The target is the probable acyl carrier protein IacP from Salmonella typhimurium.

Target sequence: MNMDIEARVKKVITSCIAVDVDSINGQTHLVEDLYADSLDLIDIVFGLSEEFDISCNENDLPDMMTFADICRVVKKSLESRV

Starting antibody Fv, with VH and VL each numbered sequentially: VH: QVQLQESGPGLVKPSETLSLTCTVSGFSIRLASWHWVRQAPGKGLEWLGVILGDIYVGYNTPFTSRLTISVDTSKNQFSLKLSSVTAADTAVYYCARLDSFAFSHWGQGTLVTVSS VL: EIVLTQSPDFQSVTPKEKVTITCRASQSIDDYLHWYQQKPDQSPKLLIKHASELMSGIPSRFSGSGSGTDFTLTINSLEAEDAATYYCQQSDDSLRTFGQGTKLEIK

This is the structural model for those sequences.
């Protein structure tokens, strides 16, 4: 369950940024460690929304800069779906 | 080591525009989350808004019509403009960096007094 | 808007005693609650994030607990340098809000 979310988040990240999936851990920072640019961050938000069928948008980005934080946001969004 | 420093006029006349700049050192401003928070004398902290690079800007509801936050990547700075100020806007203004949902780095703060 | 109400507003405390400060949220915010210390004429300093995660470099006498609506900051053996105002802050909503503050003074 939690591993499913993590694996799917990693899939979205690696579809937007050229990075080895095995190098991503909870502290991996999209900008500082993976060198994401503005377009990469927008693509990740769109990719997460599609992958999980959730409403994730740019106002969530301030809290989505590490892999662990992204998983927190995704989990919170899934729990609030009706 | 990330450091933030507010600068700008300490005195602003009513109805004019309050303008502040936060200079960031030790980190590129480009793609991190940068915030403004203020504290009226003897009062608590009030979040004003956020800018994330050239992607997103968000403002606290009472300020949406008066507040502009912008970034200048060439100077590694982000800025606050608050229009039509009154005495109620007298406060210490802080710039801050958000990290994992909380404000991990703060500037020293600068007092802005709105007075005739 | 999520309102955070701290208790007490003010407390005069003796060194080495245990101090407890509470923060109550107007709705459930899970563990999206953070604690700051602000000394006179200084900027706020992050102590604890996500209710209980002590920040690096913060003395172990500080601890936090709670989830949902009721949160507690504890100082297990107060030191004179802990005289400050303490704020809670929620990040469950993108419109971030702070508690009104709890001022601690040394007797």
């Amino acid at each position: 369950m939690n591993m499913d979310i993590e694996a799917r988040v990693k899939k979205v990240i690696t579809s937007c940024i050229a990075v080895d999936v095995d190098s991503i851990n909870g502290q991996t920072h999209l900008v500082e460690d993976l060198y994401a640019d503005s377009l990469d961050l927008i693509d990740i938000v769109f990719g997460l929304s599609e992958e999980f069928d959730i409403s994730c948008n740019e106002n969530d980005l301030p809290d989505m800069m590490t892999f662990a934080d992204i998983c927190r946001v995704v989990k919170k969004s899934l729990e609030s779906r009706v | 080591q990330v450091q933030l420093q507010e600068s700008g006029p300490g005195l602003v006349k009513p109805s004019e525009t309050l303008s502040l700049t936060c200079t960031v050192s030790g980190f590129s401003i480009r793609l991190a989350s940068w915030h403004w928070v203020r504290q009226a004398p003897g009062k608590g902290l009030e979040w004003l808004g956020v800018i994330l690079g050239d992607i997103y800007v968000g403002y606290n509801t009472p300020f949406t019509s008066r507040l502009t936050i912008s970034v200048d990547t060439s100077k590694n700075q982000f800025s606050l403009k608050l229009s039509s100020v009154t005495a109620a806007d007298t406060a210490v203004y802080y710039c801050a960096r958000l990290d994992s949902f909380a404000f991990s780095h703060w500037g020293q703060g600068t007092l802005v007094t709105v007075s005739s | 808007e999520i309102v955070l109400t701290q208790s007490p507003d003010f407390q005069s405390v003796t060194p080495k005693e245990k101090v407890t400060i509470t923060c109550r949220a107007s709705q459930s915010i899970d563990d999206y609650l953070h604690w700051y210390q602000q000394k006179p004429d200084q900027s706020p300093k992050l102590l604890i994030k996500h209710a209980s995660e002590l920040m690096s470099g913060i003395p172990s006498r500080f601890s936090g607990s709670g989830s949902g609506t009721d949160f507690t900051l504890t100082i297990n053996s107060l030191e004179a340098e802990d005289a400050a105002t303490y704020y809670c802050q929620q990040s469950d909503d993108s419109l971030r809000t702070f508690g009104q503050g709890t001022k601690l003074e040394i007797k």

Every structure and binding outcome here comes from prediction, not measurement.

## VL position 32

Problem: Can you tell me whether changing VL tyrosine 32 to phenylalanine damages the interface?

Solution: No, binding is predicted to hold. Tyrosine rests against target Lys76, and phenylalanine touches both Lys76 and Arg72, so the hydroxyl seems dispensable. The starting design stays.

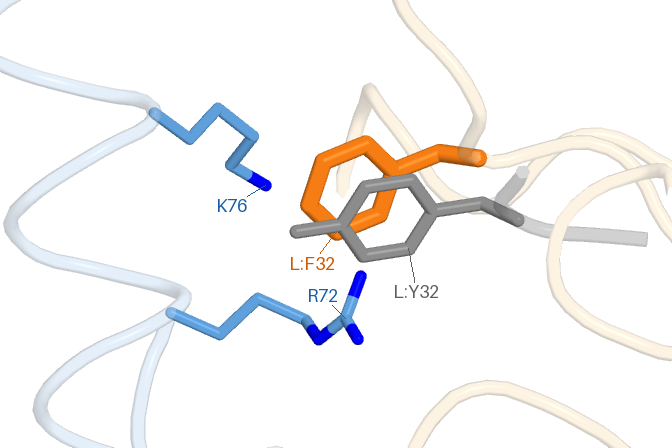
VL tyrosine 32 (old, gray) to phenylalanine (new, orange), with target Arg72 and Lys76 (blue). In every panel, a dashed line is a polar contact in that particular model; the text counts only contacts that most of the models share.

## VH position 27

Problem: Tell me whether changing VH phenylalanine 27 to lysine affects binding.

Solution: It seems to: predicted binding improves greatly. Phenylalanine only lies against target Glu32, whereas lysine also forms a salt bridge with it, and VH Leu31 gains contact with target Leu41. Pairing opposite charges probably helps, at least in this background. This mutant becomes the best design so far.

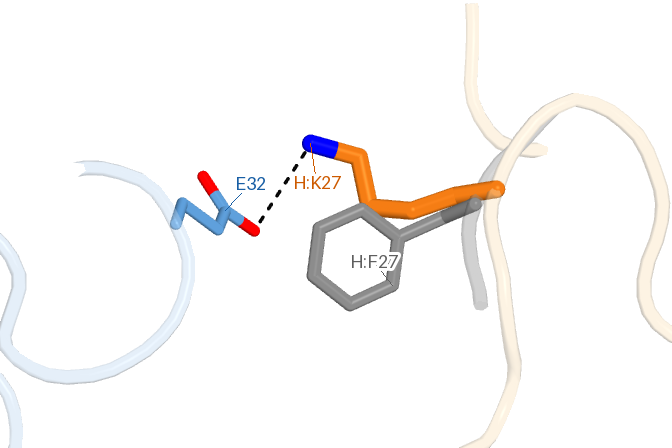
VH phenylalanine 27 to lysine, with target Glu32.

## VH position 31

Problem: Is it true that changing VH leucine 31 to arginine would leave binding unaffected?

Solution: No, predicted binding drops sharply. Leucine touches target Val31, Asp37 and Leu41. Arginine touches target Val31 and Glu32 and hydrogen-bonds to the Val31 backbone, while VH Ile55 loses target Leu41 and Leu61. The long, charged side chain may unsettle this hydrophobic packing. Leucine stays.

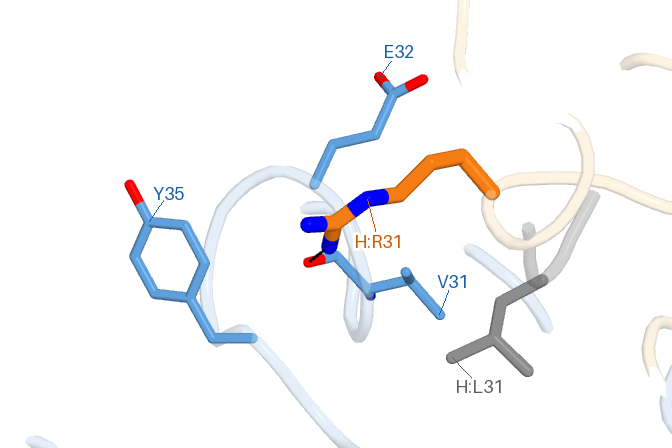
VH leucine 31 to arginine, old binder overlaid on the new pose, with target Val31, Glu32 and Tyr35.

## VH position 98

Problem: Consider VH leucine 98 to isoleucine. Does it raise, lower, or preserve binding?

Solution: It preserves predicted binding. Leucine sits against target Pro62, while isoleucine only grazes Asp63, suggesting that this proline contact is not essential. Leucine is retained.

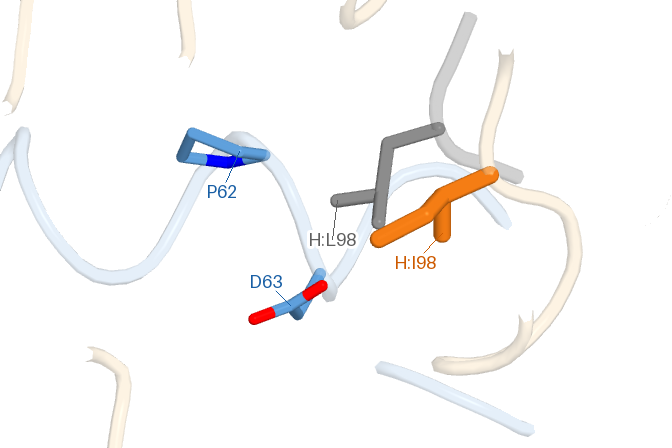
VH leucine 98 to isoleucine, with target Pro62 and Asp63.

## VH position 31 again

Problem: Would you be able to tell me whether changing VH leucine 31 to alanine damages the interface?

Solution: No, it is predicted to benefit binding. Leucine's contacts with target Val31, Asp37 and Leu41 give way to packing against Glu32 and a backbone hydrogen bond to His29. CDR-H1 may settle more favorably this way. Alanine is carried forward.

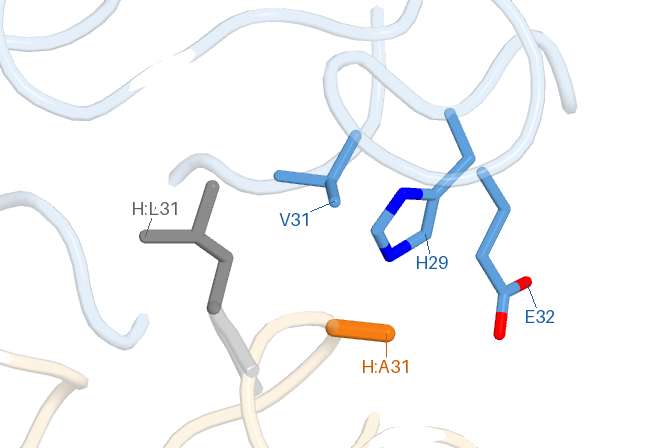
VH leucine 31 to alanine, old binder overlaid on the new pose, with target His29, Val31 and Glu32.

## VL positions 92 and 94

Problem: Tell me whether changing VL aspartate 92 to tryptophan and VL serine 94 to threonine affects binding.

Solution: It seems to: predicted binding improves slightly. Tryptophan keeps the backbone hydrogen bond to target Lys76 but trades a salt bridge for packing against that lysine. Threonine brushes target Asn59 and Asp63, where serine has no lasting contact. Both substitutions are kept, though neither can be credited alone.

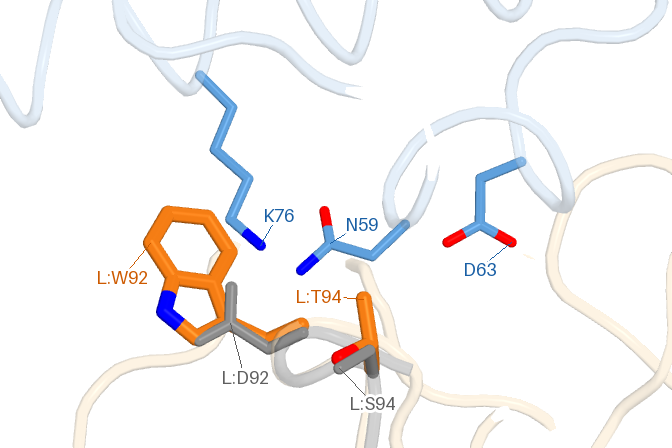
VL aspartate 92 to tryptophan and serine 94 to threonine, with target Asn59, Asp63 and Lys76.

## VH positions 55 and 56

Problem: Is it true that changing VH isoleucine 55 to serine and VH tyrosine 56 to arginine would leave binding unaffected?

Solution: No, predicted binding falls steeply. Serine loses isoleucine's contacts with target Ser38, Leu41 and Ile42. Arginine exchanges tyrosine's packing against target Glu58, Asn59 and Pro62 for a Glu58 salt bridge and contacts with Ile42 and Leu61. Losing hydrophobic surface in CDR-H2 may be the cost, but either substitution could be responsible. Neither is kept.

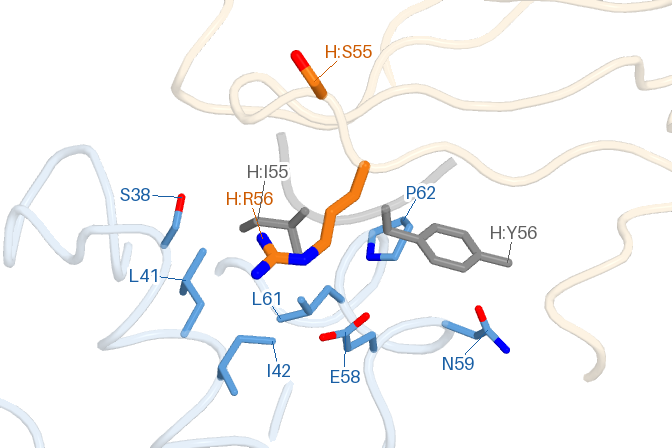
VH isoleucine 55 to serine and tyrosine 56 to arginine, with target residues including Leu41, Ile42, Glu58 and Pro62.

## VH position 27 again

Problem: Consider VH lysine 27 to phenylalanine. Does this reversal raise, lower, or preserve binding?

Solution: It preserves computed binding. The salt bridge with target Glu32 reverts to simple packing. Lysine's earlier advantage may depend on residues that have since changed, though the contacts do not show how. Lysine stays.

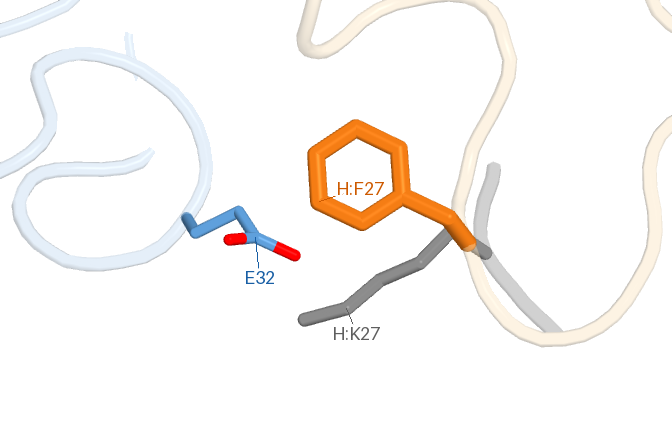
VH lysine 27 to phenylalanine, with target Glu32.

## VH position 52

Problem: Can you tell me whether changing VH leucine 52 to phenylalanine harms the interface?

Solution: No, binding is expected to hold. Leucine covers target Leu61, Pro62 and Met65, and phenylalanine covers Leu41, Leu61 and Met65. This hydrophobic patch appears to accept either nonpolar shape. Leucine remains.

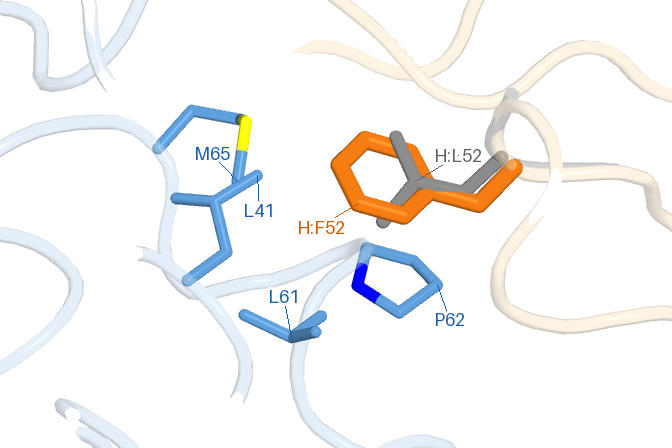
VH leucine 52 to phenylalanine, with target Leu41, Leu61, Pro62 and Met65.

## VH position 52 again

Problem: Tell me whether changing VH leucine 52 to histidine affects binding.

Solution: It seems to: predicted binding weakens greatly. Histidine still reaches target Leu61 and Met65 but loses Pro62. Phenylalanine loses that contact without penalty, so the likelier cause is a polar ring on a hydrophobic patch. Leucine stays.

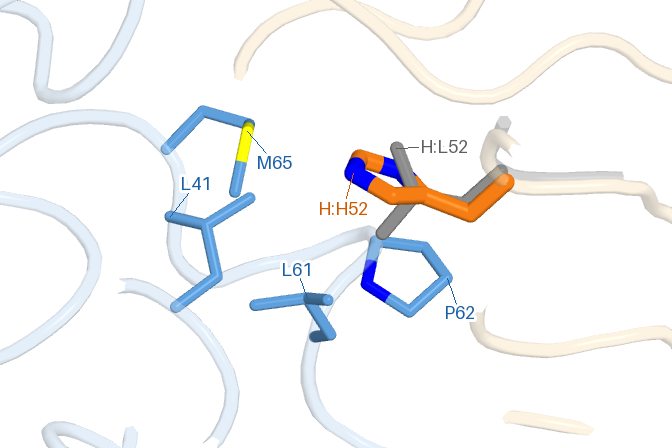
VH leucine 52 to histidine, with target Leu41, Leu61, Pro62 and Met65.

## VH position 98 again

Problem: Is it true that changing VH leucine 98 to methionine would leave binding unaffected?

Solution: Yes, predicted binding is essentially unaffected. Like isoleucine, methionine gives up target Pro62 and only skims Asp63, but it remains hydrophobic, which may be enough. It is not adopted.

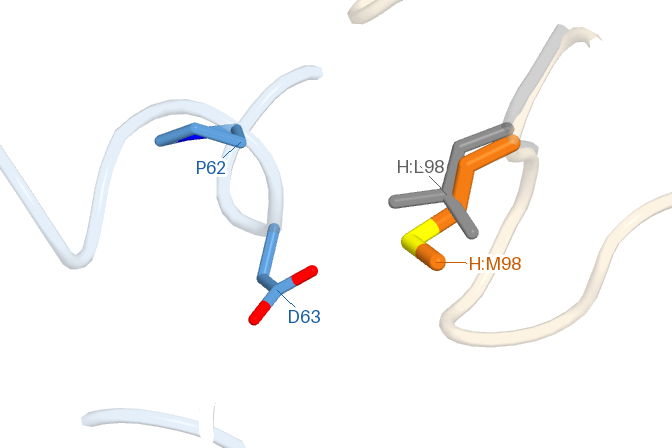
VH leucine 98 to methionine, with target Pro62 and Asp63.

## Staying at VH position 98

Problem: Consider VH leucine 98 to serine. Does it raise, lower, or preserve binding?

Solution: It lowers predicted binding. Packing against target Pro62 fades to faint contact with Pro62 and Asp63. Since isoleucine and methionine lose that packing harmlessly, serine may instead lack the hydrophobic bulk to support CDR-H3. Leucine is kept.

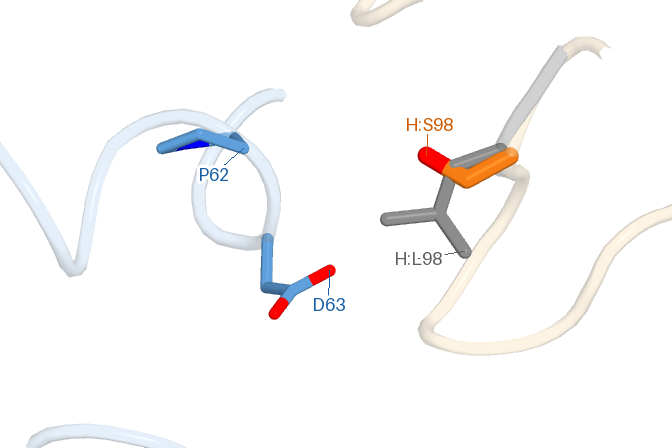
VH leucine 98 to serine, with target Pro62 and Asp63.

## Back to VH position 31

Problem: Could you tell me whether changing VH alanine 31 to histidine damages the interface?

Solution: No, modelled binding holds. Both residues lie against target Glu32 and make a backbone hydrogen bond to target His29. That bond, absent with leucine and arginine, may matter more than small size. Alanine stays.

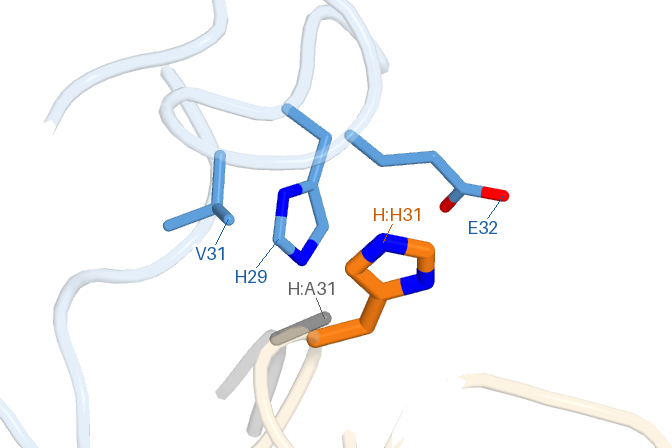
VH alanine 31 to histidine, with target His29, Val31 and Glu32.

## VH position 101 and VL position 50

Problem: Tell me whether changing VH phenylalanine 101 to lysine and VL histidine 50 to glutamate affects binding.

Solution: It seems to: predicted binding is far weaker. Phenylalanine spans target Asp63, Asp69, Arg72 and Val73, and histidine leans on Arg72. The mutant cannot be reliably placed on the target, so its contacts are unknown. The new charges may be poor replacements for ring packing, but their effects cannot be separated. Both substitutions are dropped.

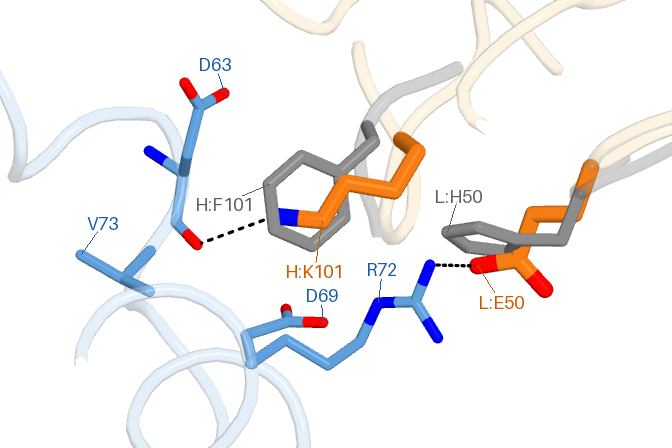
VH phenylalanine 101 to lysine and VL histidine 50 to glutamate, with target Asp63, Asp69, Arg72 and Val73.

## VH position 103

Problem: Is it true that changing VH phenylalanine 103 to leucine would leave binding unaffected?

Solution: No, predicted binding rises slightly. Neither residue makes lasting contact with the target, so the effect is presumably indirect. VH Ser33 gains a hydrogen bond to the backbone of target Pro62, but mutants that fare worse gain it too, leaving the improvement unexplained. Leucine joins the best design so far.

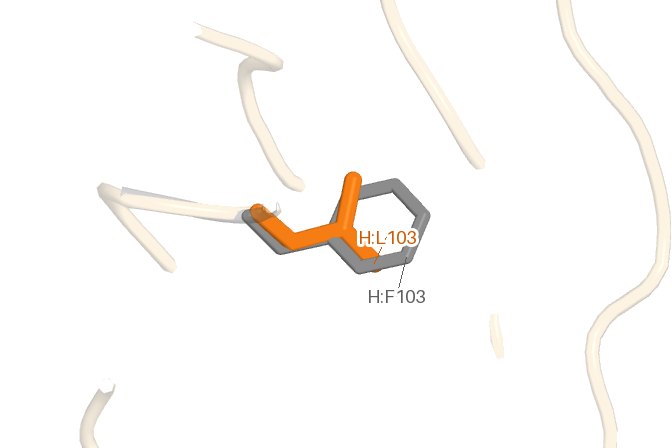
VH phenylalanine 103 to leucine, with no target residue near enough to draw.

## VL position 32 again

Problem: Consider VL tyrosine 32 to phenylalanine in this new background. Does it raise, lower, or preserve binding?

Solution: It preserves predicted binding. Tyrosine now only grazes target Arg72 and Lys76, while phenylalanine rests against both. VL Glu53 gains a salt bridge to target Arg72 and VH Arg97 loses one to target Glu32, so the changes may cancel. Tyrosine stays.

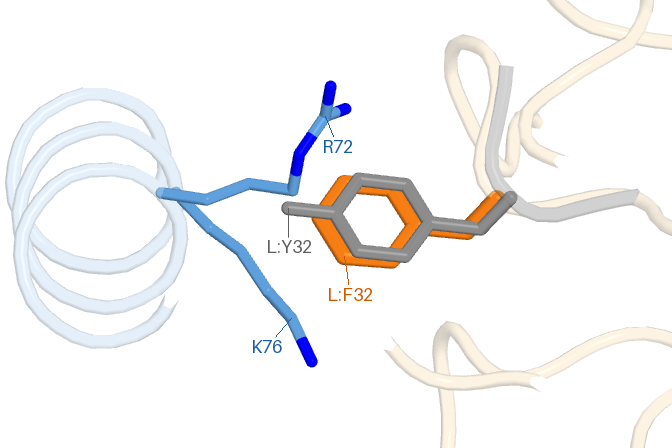
VL tyrosine 32 to phenylalanine, with target Arg72 and Lys76.

## VH position 56

Problem: Can you tell me whether changing VH tyrosine 56 to phenylalanine damages the interface?

Solution: No, binding is predicted to hold. Both rings lie against target Asn59 and Pro62, so the hydroxyl appears to add little. Tyrosine is retained.

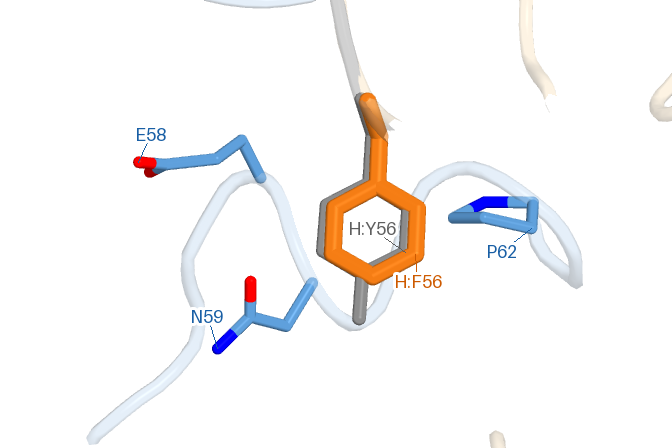
VH tyrosine 56 to phenylalanine, with target Glu58, Asn59 and Pro62.

## Back to VH position 27

Problem: Tell me whether changing VH lysine 27 to histidine affects binding.

Solution: It is not predicted to. A hydrogen bond replaces lysine's packing and salt bridge with target Glu32, and VH Arg97 also loses its bridge to that residue. Charge pairing here seems optional in this background. Lysine stays.

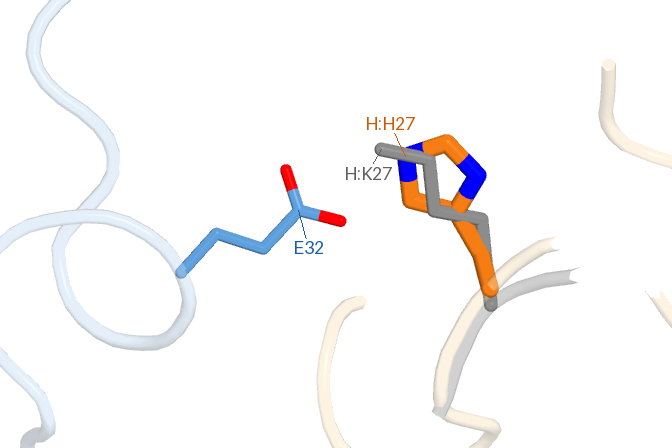
VH lysine 27 to histidine, with target Glu32.

## What IacP wants from a binder

The best design overall carries VH phenylalanine 27 to lysine, leucine 31 to alanine and phenylalanine 103 to leucine, plus VL aspartate 92 to tryptophan and serine 94 to threonine. It is predicted to bind far better than the start, with a confidently modelled interface.

Final sequence: VH: QVQLQESGPGLVKPSETLSLTCTVSGKSIRAASWHWVRQAPGKGLEWLGVILGDIYVGYNTPFTSRLTISVDTSKNQFSLKLSSVTAADTAVYYCARLDSFALSHWGQGTLVTVSS VL: EIVLTQSPDFQSVTPKEKVTITCRASQSIDDYLHWYQQKPDQSPKLLIKHASELMSGIPSRFSGSGSGTDFTLTINSLEAEDAATYYCQQSWDTLRTFGQGTKLEIK

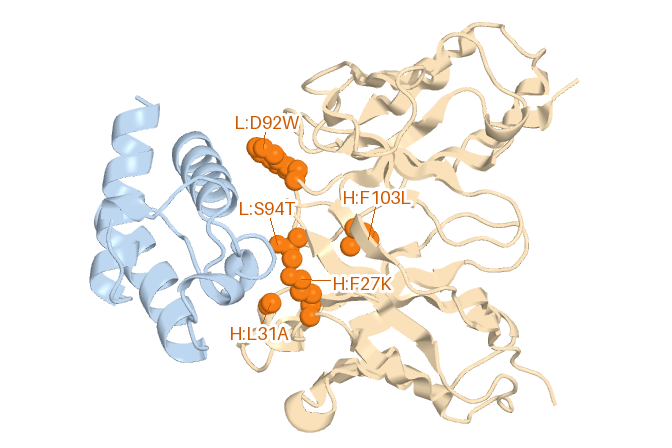
The final complex, with the target pale blue, the binder pale orange and the substituted side chains as orange spheres.

The predictions favor a hydrophobic CDR-H2 over target Leu41, Leu61, Pro62 and Met65: leucine or phenylalanine at VH 52, Ile55 nearby, and tyrosine or phenylalanine at VH 56. In CDR-H3, they favor a sizable nonpolar residue at VH 98 and, slightly, leucine at VH 103, with VH Phe101 kept against the target helix bearing Asp69, Arg72 and Val73.

Near target His29 and Glu32, they favor alanine or histidine at VH 31. Lysine at VH 27 helps initially, though phenylalanine and histidine match it later. VL Trp92 lies against target Lys76, while salt bridges link VL Asp31 to target Arg72 and VL Arg96 to target Asp63, neither probed by substitution.

The predictions disfavor arginine at VH 31, histidine at VH 52 and serine at VH 98, as well as two pairs tried only together: VH Ser55 with Arg56, and VH Lys101 with VL Glu50.